Student: An arginine juts from a short loop between two helices of our target, a helix-turn-helix XRE domain protein from Desulfuromonadales. An antibody Fv is modelled against that site.

The target sequence: MKRPDAKEMKRLRQEFFNDIEEGRITLAEATRRMRKILGMNRREYAEKVLKIGFETLQAVETGKGNPTLKTLKIIGAPFGLEVGFVRKKGE

The starting Fv: VH: QVQLVQSGAEVKKPGSSVKVSCKASGGTFTRRRRHWVRQAPGQGLEYLGYIVPKNGYTNYNEKFKGRVTITADKSTSTAYMELSSLRSEDTAVYYCARADYYYGRPVDFYWGQGTMVTVSS VL: DVVMTQSPLSLPVTLGQPASISCRSSQSLLQDDGSTWFYWFQQRPGQSPRRLIYKISNRFSGVPDRFSGSGSGTDFTLKISRVEAEDVGVYYCMQETKPPYTFGQGTKLEIK

Co-folded model of the target and the binder:
Amino acid sequence: MKRPDAKEMKRLRQEFFNDIEEGRITLAEATRRMRKILGMNRREYAEKVLKIGFETLQAVETGKGNPTLKTLKIIGAPFGLEVGFVRKKGE
Amino acid sequence: QVQLVQSGAEVKKPGSSVKVSCKASGGTFTRRRRHWVRQAPGQGLEYLGYIVPKNGYTNYNEKFKGRVTITADKSTSTAYMELSSLRSEDTAVYYCARADYYYGRPVDFYWGQGTMVTVSS
Amino acid sequence: DVVMTQSPLSLPVTLGQPASISCRSSQSLLQDDGSTWFYWFQQRPGQSPRRLIYKISNRFSGVPDRFSGSGSGTDFTLKISRVEAEDVGVYYCMQETKPPYTFGQGTKLEIK
Repeated sequence: MKRPDAKEMKRLRQEFFNDIEEGRITLAEATRRMRKILGMNRREYAEKVLKIGFETLQAVETGKGNPTLKTLKIIGAPFGLEVGFVRKKGE
Repeated sequence: QVQLVQSGAEVKKPGSSVKVSCKASGGTFTRRRRHWVRQAPGQGLEYLGYIVPKNGYTNYNEKFKGRVTITADKSTSTAYMELSSLRSEDTAVYYCARADYYYGRPVDFYWGQGTMVTVSS
Repeated sequence: DVVMTQSPLSLPVTLGQPASISCRSSQSLLQDDGSTWFYWFQQRPGQSPRRLIYKISNRFSGVPDRFSGSGSGTDFTLKISRVEAEDVGVYYCMQETKPPYTFGQGTKLEIK
């Protein structure tokens, strides 16, 4: 069974946000992680949570597509994430 | 350039505690976790745990049965590792370490100079 | 705990020749998100460890290209294409996939 219980989901979310803040994961990795935290396959997540096409989500998760800003905002929203710029080195 | 400067060597008796400091210069202290690792004389590296200074999240190696406590002081850019109920097998060089990342890629991984802790009667 | 097993533990090498160090994990280090948090570190005599390789095969900045990493899942390899005198030291693999994070025992590289 892939779905974490409530305690495990809280831990996984905290580790995810720590990794995001630290810059440890790429956009593709973060996108896959968000759906795995919820225990959903790609089609379920795209259709039920994000309301976007399966191929659209697949492209982001594999690092292939050229996603629109709108798509990126949709992907980040369930986890309270926004789209912005970061400095290339340091902070 | 980032430097991690650790407190000086210590000689301790069995049953006591030691608290090693790790001060960061340069870079962002709060966004980078601090790892703690030790190396007994002539032996390999052993992981103790880490702290995320921004929110205090810690993860410890259960081998130490709650003897290790890792803390951070944001105002001084310093992380601390305290090991209690010391035994002779805790004699080791203790290192802190930090990785800096850019968009999923570590751009560097820094190690402190190490702190020798000797436990003897 | 994930056990990291290095071989060989001692590696005498002729200057200018290749060297190869193996690291095997007791569990797969491939994360659900496709990442593998696996490192190689070098520790020269009397010094702190220093970074060589991250995420299996990527060199940190300033690491000579004679160092290369490969592997997947449970099997990982560090190669030095032409050993130089400055390469003497102990090499450690480390996994940062599953807490507690663990190191291999170390491989001592020496010039014979």

How do they meet?

Tutor: Numbering each chain sequentially, that arginine is target Arg24, surrounded by heavy Arg33 and Tyr101 and light Trp37 and Glu96. The heavy chain also faces an acidic helix, and the light chain a largely basic one. All structures and binding effects here are predictions, not measurements, and may be mistaken.

Student: What does heavy R31H + heavy Y57N + light W37E do?

Tutor: It greatly underperforms the starting design in silico, with no reliable placement on the target. In the parent, heavy Tyr57 rests on target Gln14 and Glu15 and hydrogen-bonds to the latter, light Trp37 covers target Arg24, and heavy Arg31 is peripheral. Losing both aromatic rings may be responsible, but the edits aren't separated.

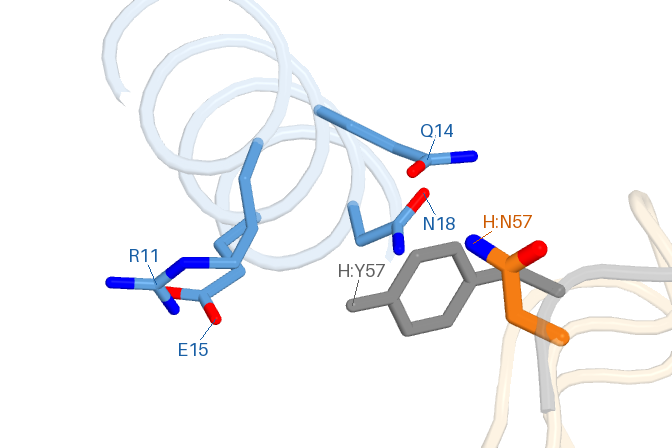
Heavy Y57N near target Gln14 and Glu15, with the old side chain gray, the new one orange and target residues blue. Only one of the repeated predictions is pictured each time, with dashes for its possible hydrogen bonds; the text counts only contacts that most of the models share.

Student: And heavy A99P + heavy Y103N + light W37Y?

Tutor: Predicted affinity is higher, and this becomes the parent. Where heavy Tyr103 only grazes the target loop, Asn103 makes a backbone-to-backbone hydrogen bond with its Gly23. Light Tyr37 trades packing on target Arg24 for a bond to its backbone, and heavy Pro99 just reaches that arginine. A closer fit to the loop may explain the shared gain.

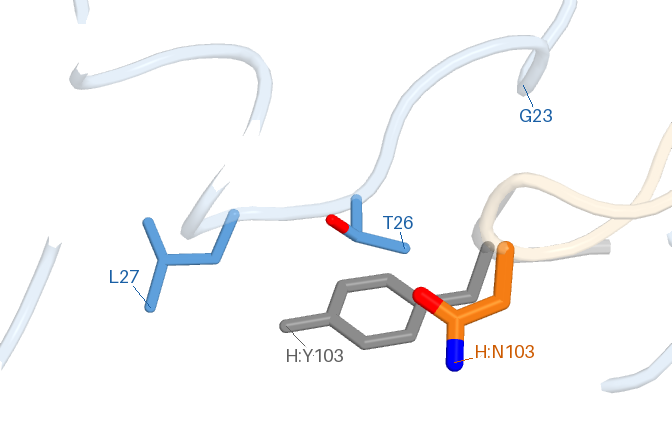
Heavy Y103N beside target Gly23, Thr26 and Leu27.

Student: What about heavy Y102E?

Tutor: Predicted affinity is essentially unchanged, so the parent stays. Glutamate lies against target Lys88 and Lys89 as tyrosine does, without forming a salt bridge. The ring seems dispensable here.

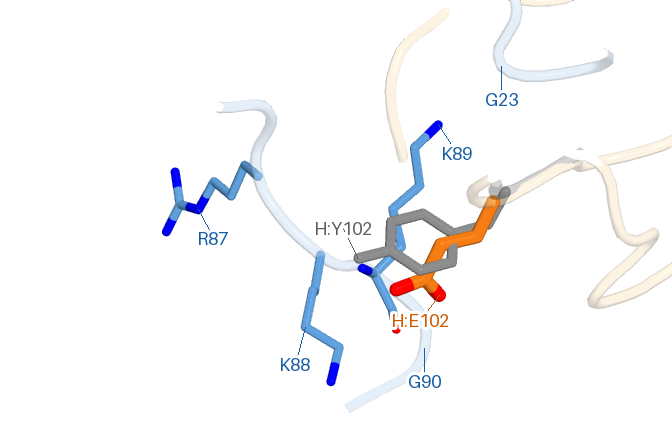
Heavy Y102E near target Lys88 and Lys89.

Student: Light D32T?

Tutor: The predicted effect is neutral, and the edit isn't kept. Either side chain sits against target Lys36, suggesting that this contact needs no negative charge.

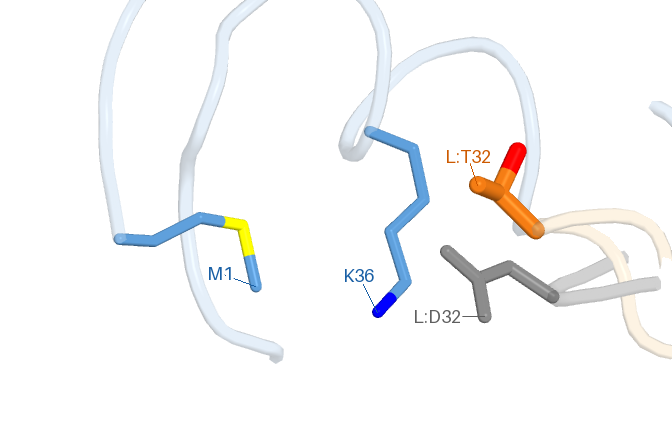
Light D32T with target Met1 and Lys36.

Student: How does light G34I fare?

Tutor: It roughly matches the parent in silico and is dropped. Glycine brushes target Arg32, and isoleucine only skims Arg32 and Arg33. Neighboring light residues gain contacts while heavy Arg32 loses its hold on target Glu22, so the changes may cancel.

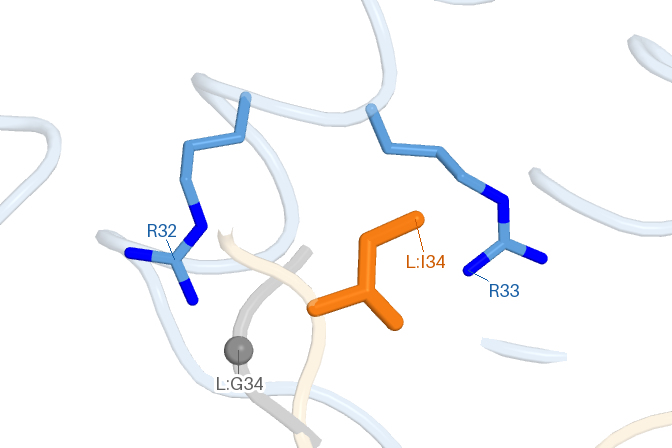
Light G34I beside target Arg32 and Arg33.

Student: What happens with light E96W?

Tutor: It is predicted to weaken binding. The parent's salt bridge to target Arg24 gives way to a backbone hydrogen bond. Tryptophan may be too bulky for this crowded spot, and we can't assume the lost charge is the cause.

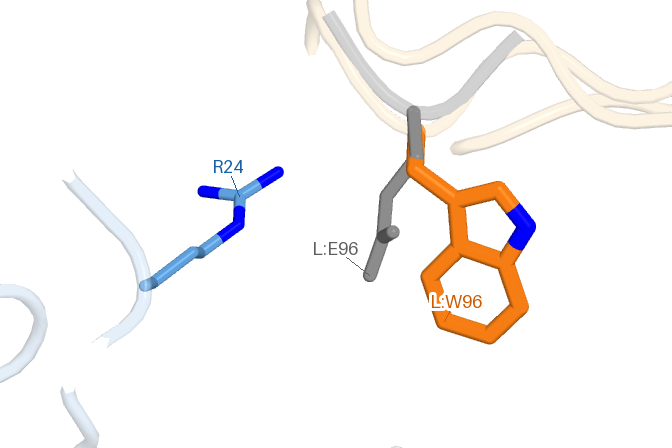
Light E96W next to target Arg24.

Student: And heavy T28D + heavy R33K + heavy Y101G + light D33Y?

Tutor: The predicted effect is strongly negative, and no dependable complex emerges. In the parent, heavy Arg33 forms salt bridges with target Asp19 and Glu22, heavy Tyr101 covers target Gly23 and Arg24, and light Asp33 pairs with target Arg33. Heavy Thr28 has no lasting contact. Disturbing several anchors together probably costs too much, though no single edit can be blamed.

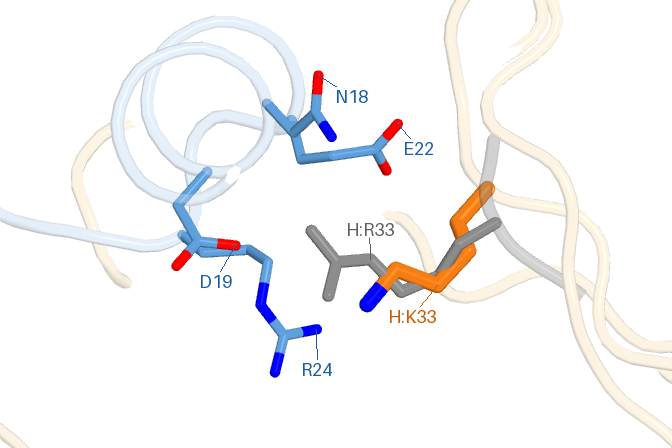
Heavy R33K among target Asp19, Glu22 and Arg24.

Student: What about heavy R33W alone?

Tutor: It is expected to reduce affinity. Tryptophan still presses against target Glu22 and Arg24, but both salt bridges and a backbone hydrogen bond disappear. Packing apparently cannot replace a positive charge between two carboxylates.

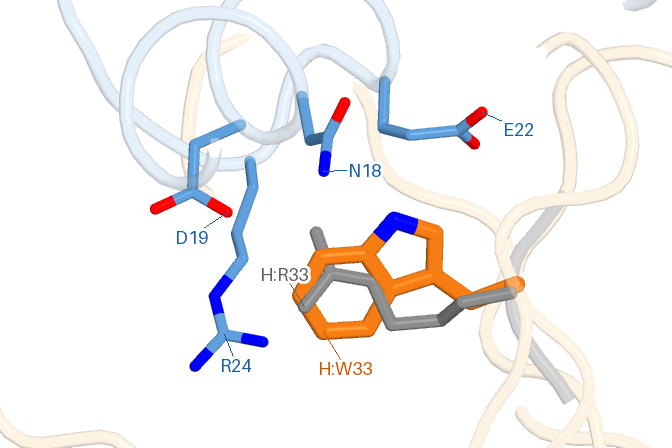
Heavy R33W facing target Asp19, Glu22 and Arg24.

Student: How about heavy F29H + heavy P99L + heavy N103I?

Tutor: This design underperforms the parent in silico. Heavy Ile103 keeps the backbone bond to target Gly23 and adds contact with Val86, while heavy positions 29 and 99 still contribute little directly. Light Tyr37 loses its bond to target Arg24. Removing proline might loosen the binder's loop, but the contacts don't settle the cause.

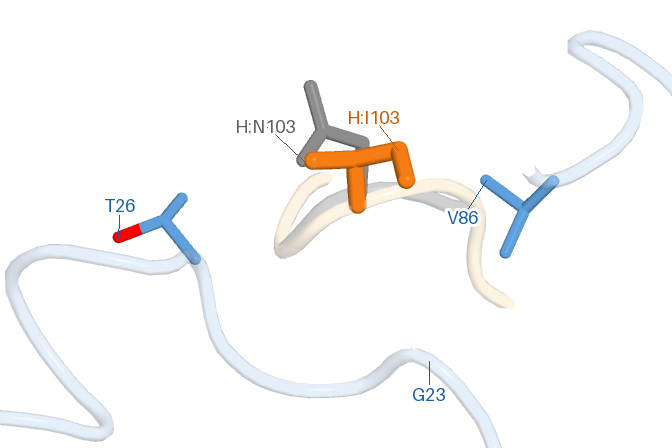
Heavy N103I with target Gly23, Thr26 and Val86.

Student: Heavy K54V + heavy Y57E + heavy G104Q + light G34R?

Tutor: Predicted affinity is far lower, and the binding geometry is uncertain. The edits remove heavy Lys54's salt bridge to target Glu21 and put an acid where heavy Tyr57 meets target Glu15, plausibly causing repulsion. Glutamine might also hinder the backbone bond from heavy Gly104 to target Gly23, and light Arg34 could repel target Arg32. Their individual shares are unknown.

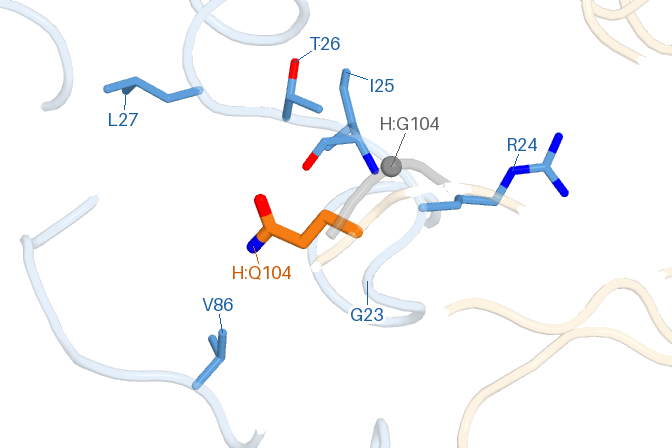
Heavy G104Q near target Gly23, Arg24 and Ile25.

Student: What does light D33P do?

Tutor: It is expected to leave affinity about the same, so the parent stands. Proline retains the backbone bond to target Arg32 but gives up the salt bridge to target Arg33 and contact with Glu29. Light Asp32 now pairs with target Arg32, perhaps compensating.

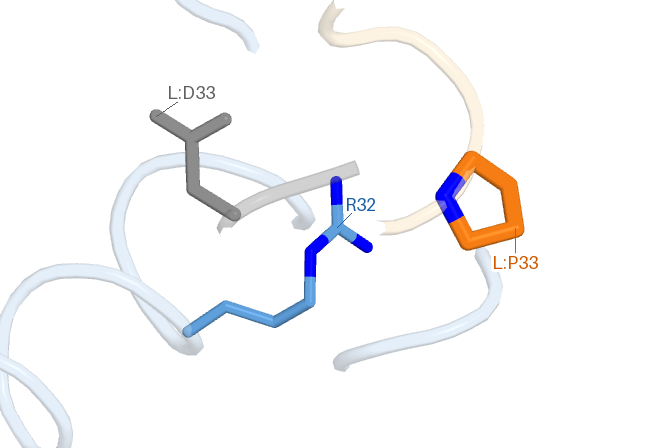
Light D33P near target Arg32, with the old binder laid onto the new pose.

Student: And heavy R33N + heavy V52R + heavy N55L?

Tutor: They are predicted to weaken binding sharply, leaving no trustworthy pose. The parent holds target Asn18 through packing by heavy Val52 and a hydrogen bond from heavy Asn55. Changing both while removing heavy Arg33's charge probably undoes the grip on the acidic helix.

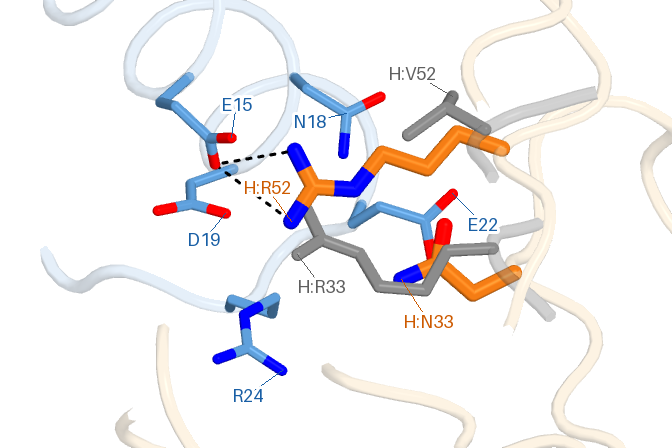
Heavy R33N + heavy V52R around target Asn18, Asp19 and Glu22.

Student: What about light D33Y by itself?

Tutor: The predicted effect is positive, making this the parent. Tyrosine gives up the salt bridge, keeps the backbone bond to target Arg32, and lies across target Arg32, Arg33 and Lys36. Those long side chains offer a ring plenty of surface, which may explain the gain.

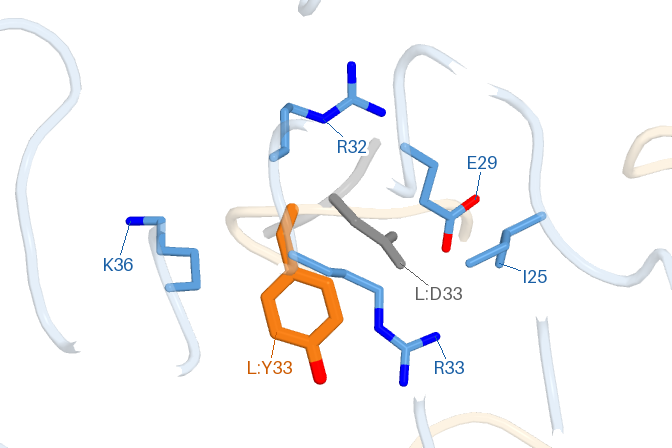
Light D33Y with target Arg32, Arg33 and Lys36.

Student: How does heavy V52Y + heavy Y102G + heavy N103Y + light D32E compare?

Tutor: It is expected to reduce affinity, and the parent stays. The pose shifts, and heavy Tyr52 gains contacts with target Asn18, Glu21 and Glu22. However, heavy Gly102 loses target Lys88, heavy Tyr103 loses the backbone bond to target Gly23, and light Glu32 lacks this parent's salt bridge to target Lys36. The losses seem to outweigh the gains.

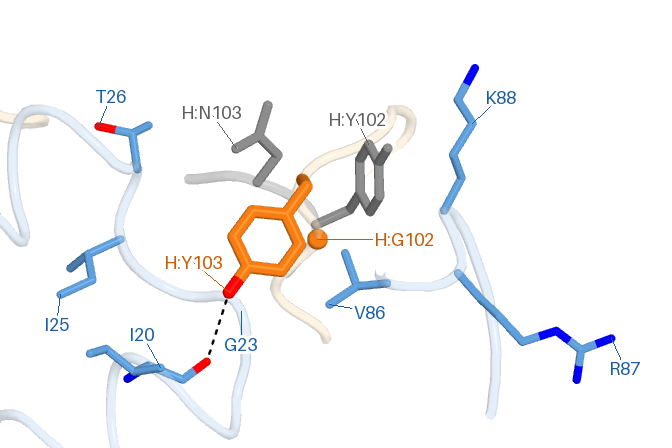
Heavy N103Y + heavy Y102G near target Gly23, Val86 and Lys88.

Student: And heavy R34M + heavy P106T + light Y33D + light E96Q?

Tutor: This design outperforms the parent in silico, and all its edits are kept. Light Asp33 exchanges the ring's packing for its former salt bridge to target Arg33. Light Gln96 replaces the salt bridge to target Arg24 with a backbone hydrogen bond. Elsewhere, light Tyr37 switches to packing against that arginine, light Lys55 pairs with target Glu29, and heavy Tyr101 reaches target Glu22. Neither edited heavy position steadily touches the target, so any effect of theirs is presumably indirect. No one edit can take the credit.

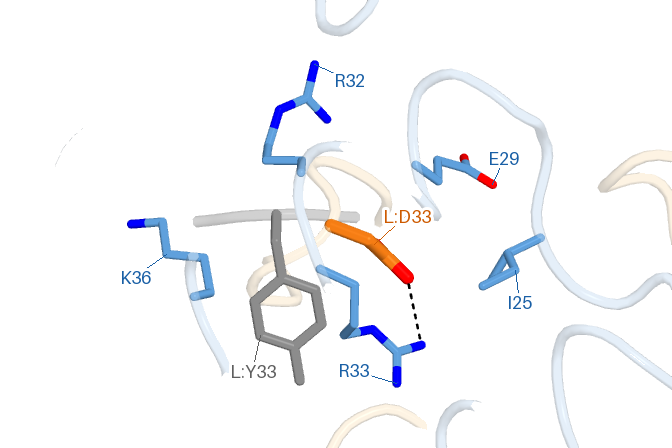
Light Y33D with target Glu29, Arg32 and Arg33.

Student: Which design is best overall?

Tutor: That one, with far higher predicted affinity than the start and a moderately confident interface. It carries heavy R34M + A99P + Y103N + P106T and light W37Y + E96Q.

Its sequence: VH: QVQLVQSGAEVKKPGSSVKVSCKASGGTFTRRRMHWVRQAPGQGLEYLGYIVPKNGYTNYNEKFKGRVTITADKSTSTAYMELSSLRSEDTAVYYCARPDYYNGRTVDFYWGQGTMVTVSS VL: DVVMTQSPLSLPVTLGQPASISCRSSQSLLQDDGSTYFYWFQQRPGQSPRRLIYKISNRFSGVPDRFSGSGSGTDFTLKISRVEAEDVGVYYCMQQTKPPYTFGQGTKLEIK

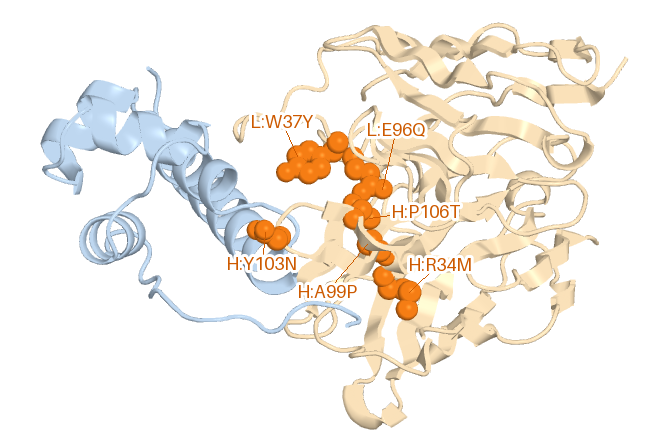
The final complex, with the target pale blue, the binder pale orange and side chains that differ from the start as orange spheres.

Student: So what does this target want from a binder?

Tutor: The predictions favor positive charge against its acidic helix, most clearly heavy Arg33 between target Asp19 and Glu22. Heavy Val52, Lys54, Asn55 and Tyr57 add packing and polar contacts there, though they are only ever changed in combinations.

At the target's Gly23 and Arg24, they favor backbone bonds from heavy Asn103 and Gly104, rings at heavy 101 and light 37, and glutamine or glutamate at light 96. The basic helix looks more forgiving: light 33 keeps its backbone bond as aspartate, proline or tyrosine, with tyrosine ahead as a single edit. Light 32 and 34 and heavy 102 each tolerate a substitution.

The predictions argue against tryptophan at heavy 33 or light 96, and against replacing several anchoring residues at once.